# Fitting a minibinder to Cmr5

The starting design is a 74-residue minibinder that lays two helices and a C-terminal tail against Cmr5, a CRISPR type III-B module-associated protein from Desulfobacteria. All structures and outcomes here are computed, so they reflect predictions and not measured binding.

Target sequence: MKTLAQRRSEFVLDQLRTVRGNHTEFEKLTMGLPAMILQNGLGHTLAFLLAKAGNEPNDRHRAAFNIIAGWLREQQVLSEITPAPVMRALSSMDQGKYLTGQREALKVLEWVKRYAKAGLFA

Starting binder: SASAADVSPEQRRRDAEAFRELERQAARRGDLGDVRALREARRSYAESDPELFSLLLFFARQYVSAGKRLAPDL

Structure prediction before any mutation:
Amino acid sequence: MKTLAQRRSEFVLDQLRTVRGNHTEFEKLTMGLPAMILQNGLGHTLAFLLAKAGNEPNDRHRAAFNIIAGWLREQQVLSEITPAPVMRALSSMDQGKYLTGQREALKVLEWVKRYAKAGLFA
Amino acid sequence: SASAADVSPEQRRRDAEAFRELERQAARRGDLGDVRALREARRSYAESDPELFSLLLFFARQYVSAGKRLAPDL
């Protein structure tokens, strides 16, 4: 049985293989996300990522959204990873589940920053 | 299905106007990254996913009304 830290690490390593485009810009984005979550909350941060990504599925902001939402689905905080269902769930989620999701997003982002700094994209 | 939630034509117009107001607010603050993000969201979602567009407005409105930058990157 894997520890939760091992599962976060493995999940992030798999996800970084799918990140397209400028990896330096992705790394810079992920360095700023924890502060944004702490200041503005998880829901606002995910809304920001979707707004920046637009209709570009390979945009770095969409990649960050997919990593966070994907991990929160793995942790059963979210049931889906499609943008509208995700945002609807966050707008109506009870406080305990929301705070669990926010904590897990911060934890998984530590691995994202660590592995992106190490260049583990491919 | 939840993804087919009905957003009336009237609500779509109100949401689009509210987004434009947020764009103007961001422009007045000189937050060019926010202006671009809000314009891109309206272009990408206002017609194709009206429910997502309304949800993005809900979150963006709270953020901007608190006087915070939505998108710190140019």

The binder's helix 3 supplies a greasy core: Leu52, Leu55, Leu56 and Phe59 cover a target patch around Ala47, Ala84 and Met87. Helix 2 runs past the target's Ala51 and Lys52 to a loop at Gly54, while the tail reaches the target's Met36 and Phe48.

Each design swaps residues in the baseline, the best binder so far, and is compared with it.

## The target's loop and the helical core

With Glu40→Arg, on helix 2, the predicted interface is more stable. Glutamate only rests against the target's Gly54. Arginine hydrogen-bonds to the backbone of the target's Lys52 and Ala53 and forms a salt bridge with its Asp59. A long, positive side chain probably suits the carbonyls exposed where this target helix ends. Arg40 joins the baseline.

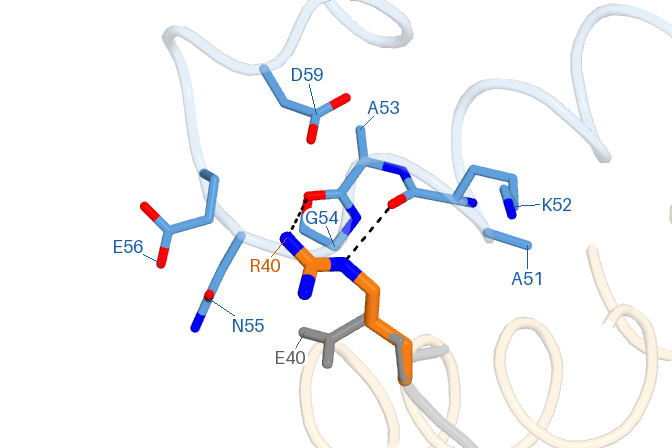
Glu40→Arg beside the target's Lys52, Gly54 and Asp59, with the old side chain gray, the new one orange and target residues blue. Only one of the repeated predictions is pictured each time, with dashes for its possible hydrogen bonds; only those that persist from model to model count as bonds in the text.

Computed affinity following Leu52→Phe + Leu70→Phe turns out lower. On helix 3, Phe52 keeps leucine's contacts with the target's Pro83, Ala84 and Met87 and adds its Leu50. In the tail, Phe70 trades the target's His44 for its Ala47 and Ala51. The binder's Leu55 and Leu56 each lose a partner, so the rings may disturb neighboring packing.

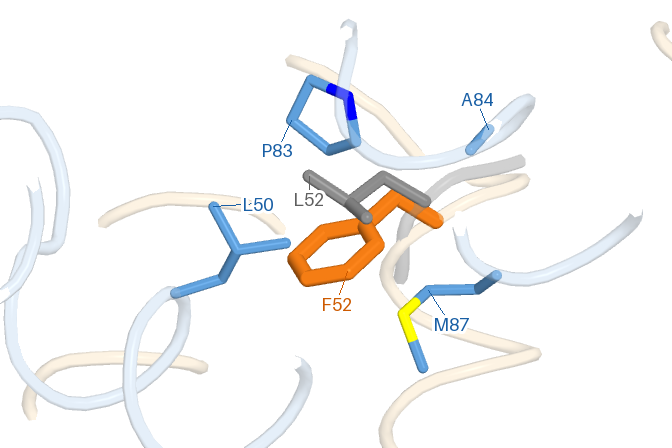
Leu52→Phe among the target's Leu50, Pro83, Ala84 and Met87.

Honestly, Tyr45→Phe + Tyr63→Met looks like an improvement in the model. Phe45, on helix 2, gives up hydrogen bonds to the target's backbone at Leu50 and Gly54 but still lies on Gly54. Met63, on helix 3, touches the target's Asn40 and His44 as tyrosine did. The binder's Phe59 regains a backbone hydrogen bond to that histidine. Neither hydroxyl seems essential, though the credit can't be divided. Both swaps carry forward.

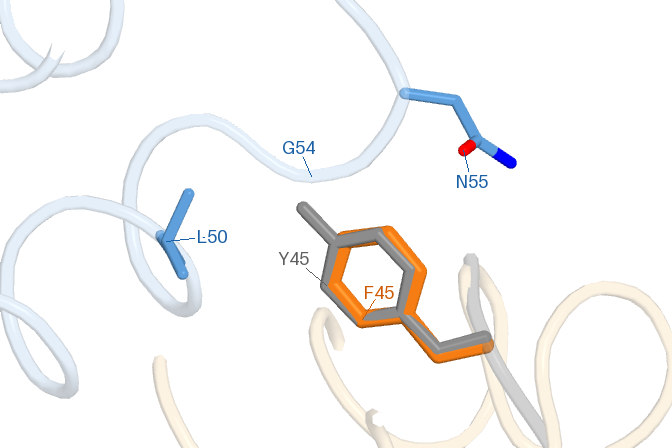
Tyr45→Phe near the target's Leu50, Gly54 and Asn55.

## The tail and the edges

Upon Lys68→Arg + Leu74→Ile, both in the tail, the complex is predicted to form about as readily. Arg68 hydrogen-bonds to the target's Asn40 in place of its Gln39 backbone. Ile74 stays on the target's Phe48 and exchanges its Gly32 for Leu29 and Met36. Similar chemistry seems to find equivalent partners, and the baseline stands.

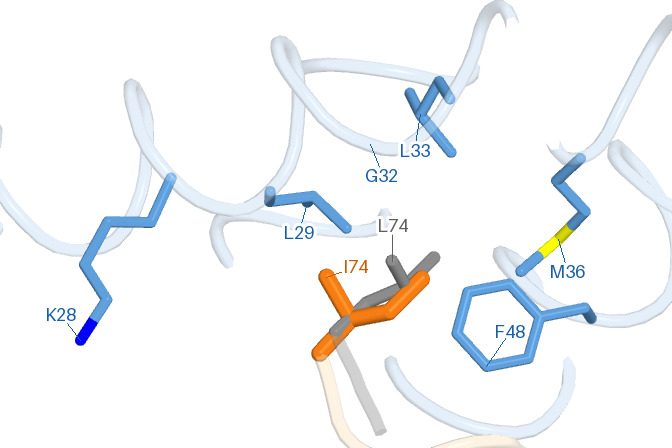
Leu74→Ile near the target's Leu29, Gly32, Met36 and Phe48.

The modelled interface after Glu51→Lys + Ala71→Leu is far less stable. On helix 3, Glu51 made a salt bridge with the target's Arg88, which lysine only grazes. In the tail, Leu71 keeps the target's Phe48 and adds its Lys52. Replacing an attractive charge pair with two positive charges is the likelier culprit, although neither swap appears alone.

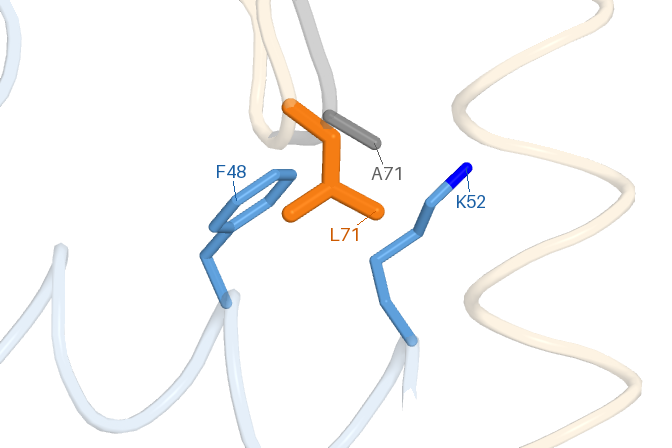
Ala71→Leu beside the target's Phe48 and Lys52.

Predicted affinity following Ala41→Val + Leu74→Gln is essentially unchanged. Val41, on helix 2, meets the target's Ala51 just as alanine did. Gln74 holds the target's Phe48 but leaves its Gly32, and the binder's Pro72 slips off the target's Met36. The tail's tip appears to tolerate a polar residue here, but neither swap is kept.

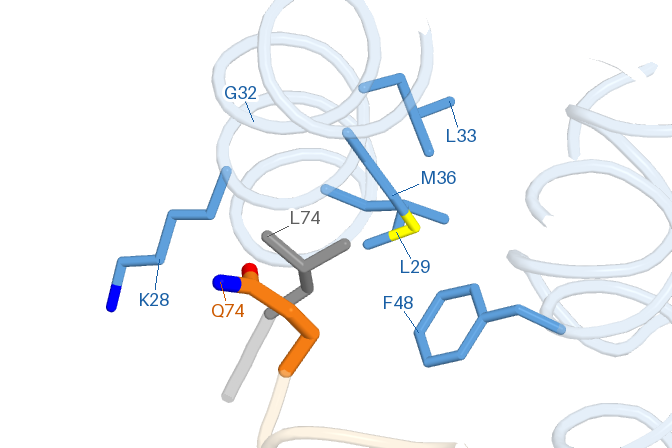
Leu74→Gln near the target's Gly32, Met36 and Phe48.

## Helix 2 and its neighbors

Arg40→Tyr + Leu52→Ala looks like a big step backward in the prediction. No reliable pose emerges, so the new contacts are unknown. The pair removes the arginine that bonds to the target's Lys52 backbone and shortens the leucine covering its Pro83, Ala84 and Met87. Weakening two anchors together may be too much.

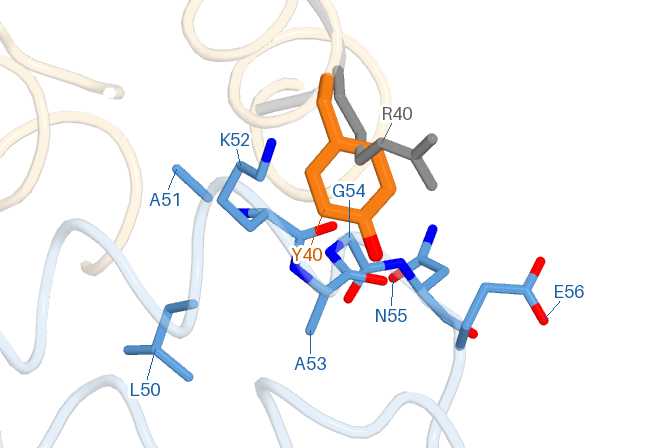
Arg40→Tyr, overlaid on the earlier design's pose, near the target's Lys52, Ala53 and Gly54.

Upon Phe45→Val + Glu47→Ala, the complex is expected to form less readily. Binder position 47, in a loop, has no lasting target contact either way. Val45 still touches the target's Gly54, but the binder's Arg40 leaves that glycine and its Ser44 loses a hydrogen bond to the target's Asn55 backbone. A flat ring may seat helix 2 against glycine better than a short, branched side chain.

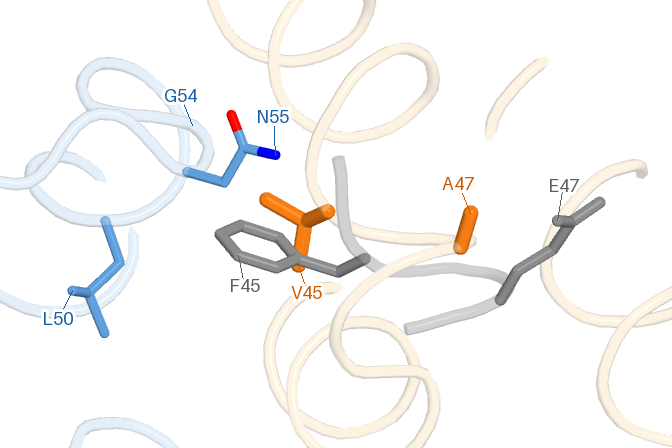
Phe45→Val + Glu47→Ala, with the target's Leu50, Gly54 and Asn55.

## The target's Met36 and Met87 patches

After Pro72→Gln + Leu74→Gln, the interface is predicted to be less stable. Gln72 still meets the target's Met36, but Gln74 drifts away from its Gly32 and Phe48. Since Gln74 was tolerated earlier, suspicion falls on losing proline, whose rigidity may position the tail, or on making both sites polar.

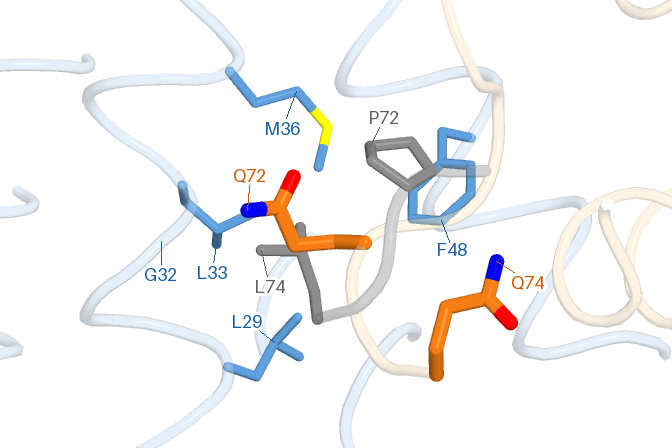
Pro72→Gln + Leu74→Gln near the target's Gly32, Met36 and Phe48.

Computed affinity following Phe58→Tyr, on helix 3, comes out about the same. Either ring rests on the target's Ser91, and the added hydroxyl finds no new partner. The baseline keeps phenylalanine.

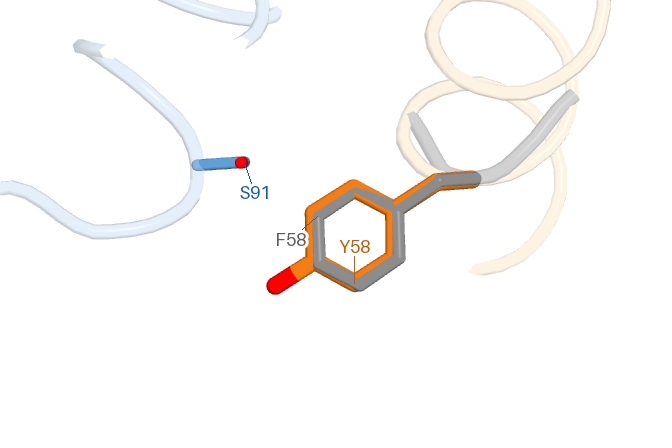
Phe58→Tyr beside the target's Ser91.

Honestly, Phe59→Trp looks like a wash in the model. Tryptophan occupies the same core site, lined by the target's Gly43, His44, Ala47, Met87, Leu90 and Ser91, while the binder's Gln62 loses its hydrogen bond to that histidine. There seems to be room for a larger ring but no net reward, so Phe59 stays.

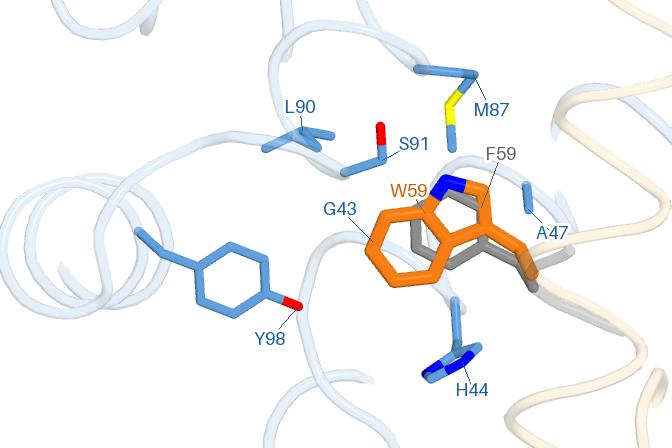
Phe59→Trp among the target's Gly43, His44, Ala47, Met87, Leu90 and Ser91.

Upon Leu52→Val + Arg69→Leu, the predicted complex forms less readily. Tail position 69 only brushes the target's Asn40 before and after. Val52 keeps the target's Pro83 and Ala84 but falls short of its Met87. Designs with phenylalanine, alanine and valine here all fare worse, suggesting that leucine is the best fit, though each carries a second swap.

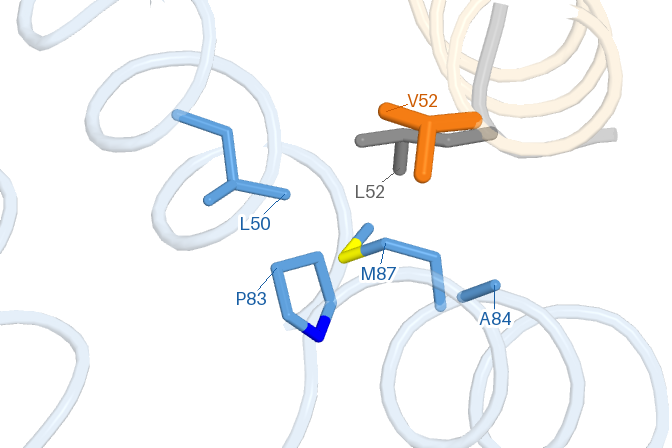
Leu52→Val near the target's Pro83, Ala84 and Met87.

## The N-terminal half

With Arg36→Glu + Ala37→Leu, on helix 2, the modelled interface is more stable. Ala37 scarcely reached the target's Ala51 and Lys52, whereas leucine nestles against both and against its Phe48. Binder position 36 makes no persistent target contact in either form. Filling a hydrophobic gap is the natural explanation, although the charge reversal could also help. Both swaps enter the baseline.

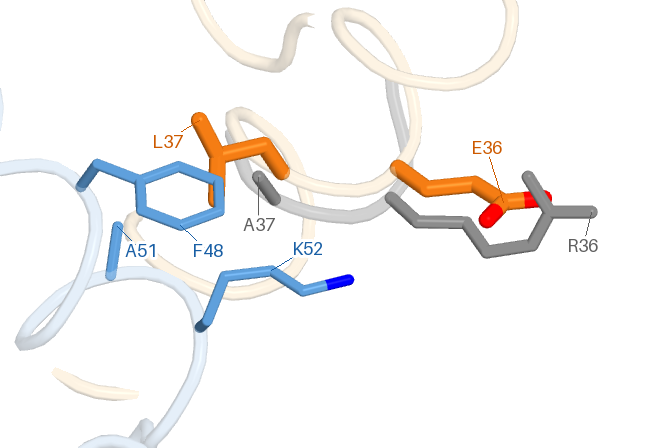
Arg36→Glu + Ala37→Leu, with the target's Phe48, Ala51 and Lys52.

Expected affinity following Ala2→Leu + Leu32→Gly is about unchanged. Neither the N-terminal site nor the one on helix 2 holds the target, before or after, which probably explains the indifference. The swaps are set aside.

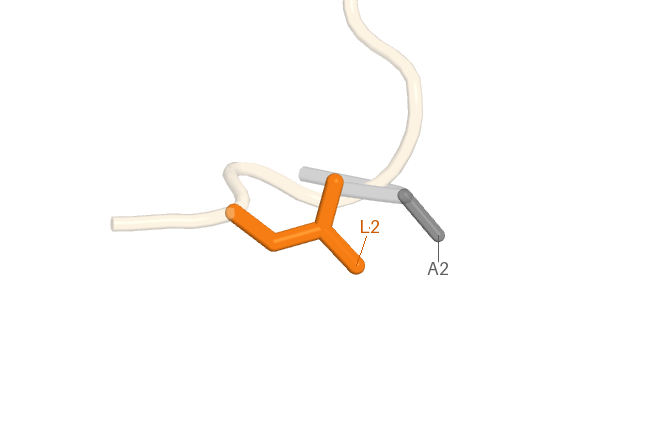
Ala2→Leu, with the old binder overlaid on the new pose and no target residue near enough to draw.

## Helix 3 and the tail

Leu55→Ile + Leu70→Phe looks like a step backward in the prediction. Ile55 keeps the target's Met87 and Arg88 but loses its Ala84. Leu70 hardly touched the target's Phe48, while Phe70 spreads over its His44, Ala47, Phe48 and Ala51. Yet the binder's Leu52, Phe58 and Phe59 all shed contacts. As in the earlier Phe70 design, gains in the tail may come at the core's expense, or isoleucine's branching may fit the helix poorly.

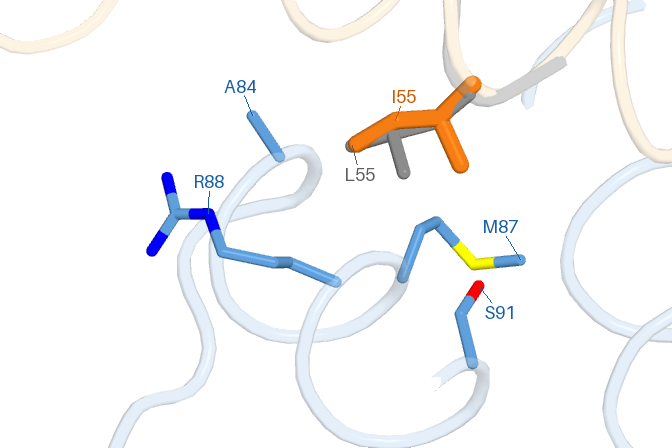
Leu55→Ile near the target's Ala84, Met87, Arg88 and Ser91.

Upon Phe59→His + Leu70→Ser, the complex is predicted to form less readily. His59 hydrogen-bonds to the target's His44 but no longer reaches its Leu90 or Ser91. Ser70 loses touch with the target, and the binder's Lys68 drops its bond to the target's Gln39. With tryptophan tolerated at binder position 59, a smaller, polar ring plausibly underfills the site, though serine may share the blame.

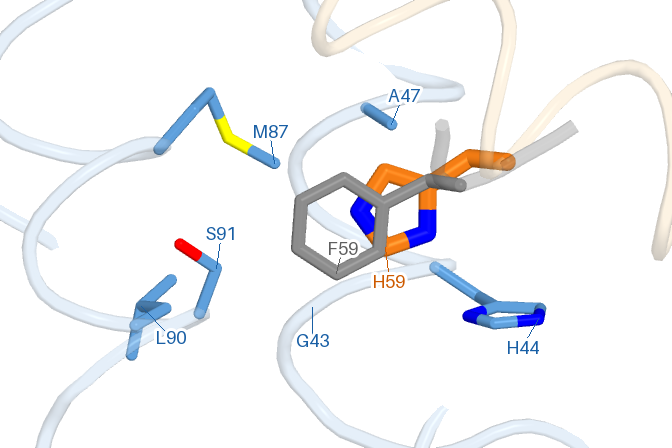
Phe59→His among the target's His44, Met87, Leu90 and Ser91.

## What Cmr5 wants

The best design carries Arg36→Glu + Ala37→Leu + Glu40→Arg + Tyr45→Phe + Tyr63→Met. It is predicted to bind far better than the start, with a confidently modelled interface.

Final binder: SASAADVSPEQRRRDAEAFRELERQAARRGDLGDVELLRRARRSFAESDPELFSLLLFFARQMVSAGKRLAPDL

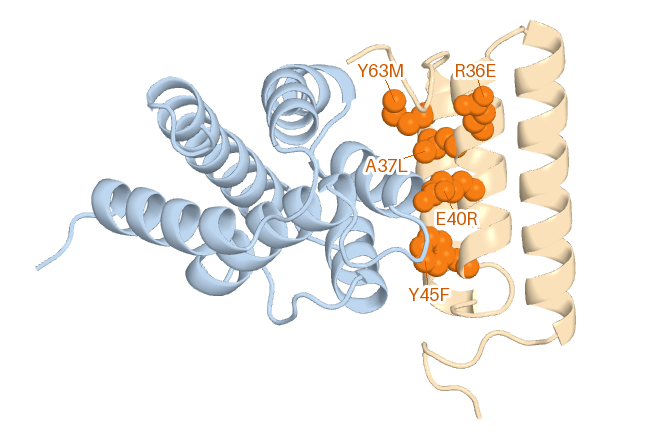
The final complex, with the target pale blue, the binder pale orange and side chains that differ from the start as orange spheres.

On helix 3, the predictions favor leucines at 52 and 55 around the target's Met87, a large hydrophobic ring at 59, and glutamate at 51 facing the target's Arg88. Methionine serves at binder position 63.

On helix 2, they favor leucine at 37 against the target's Phe48, arginine at 40 for the backbone at the target's helix end, and phenylalanine at 45 over its Gly54. Only the gain from Arg40 is established by a single swap.

The tail accepts conservative changes, but the models caution against phenylalanine at binder position 70 or glutamines at both 72 and 74. They also disfavor designs that shrink the core side chains or put a positive charge opposite the target's Arg88.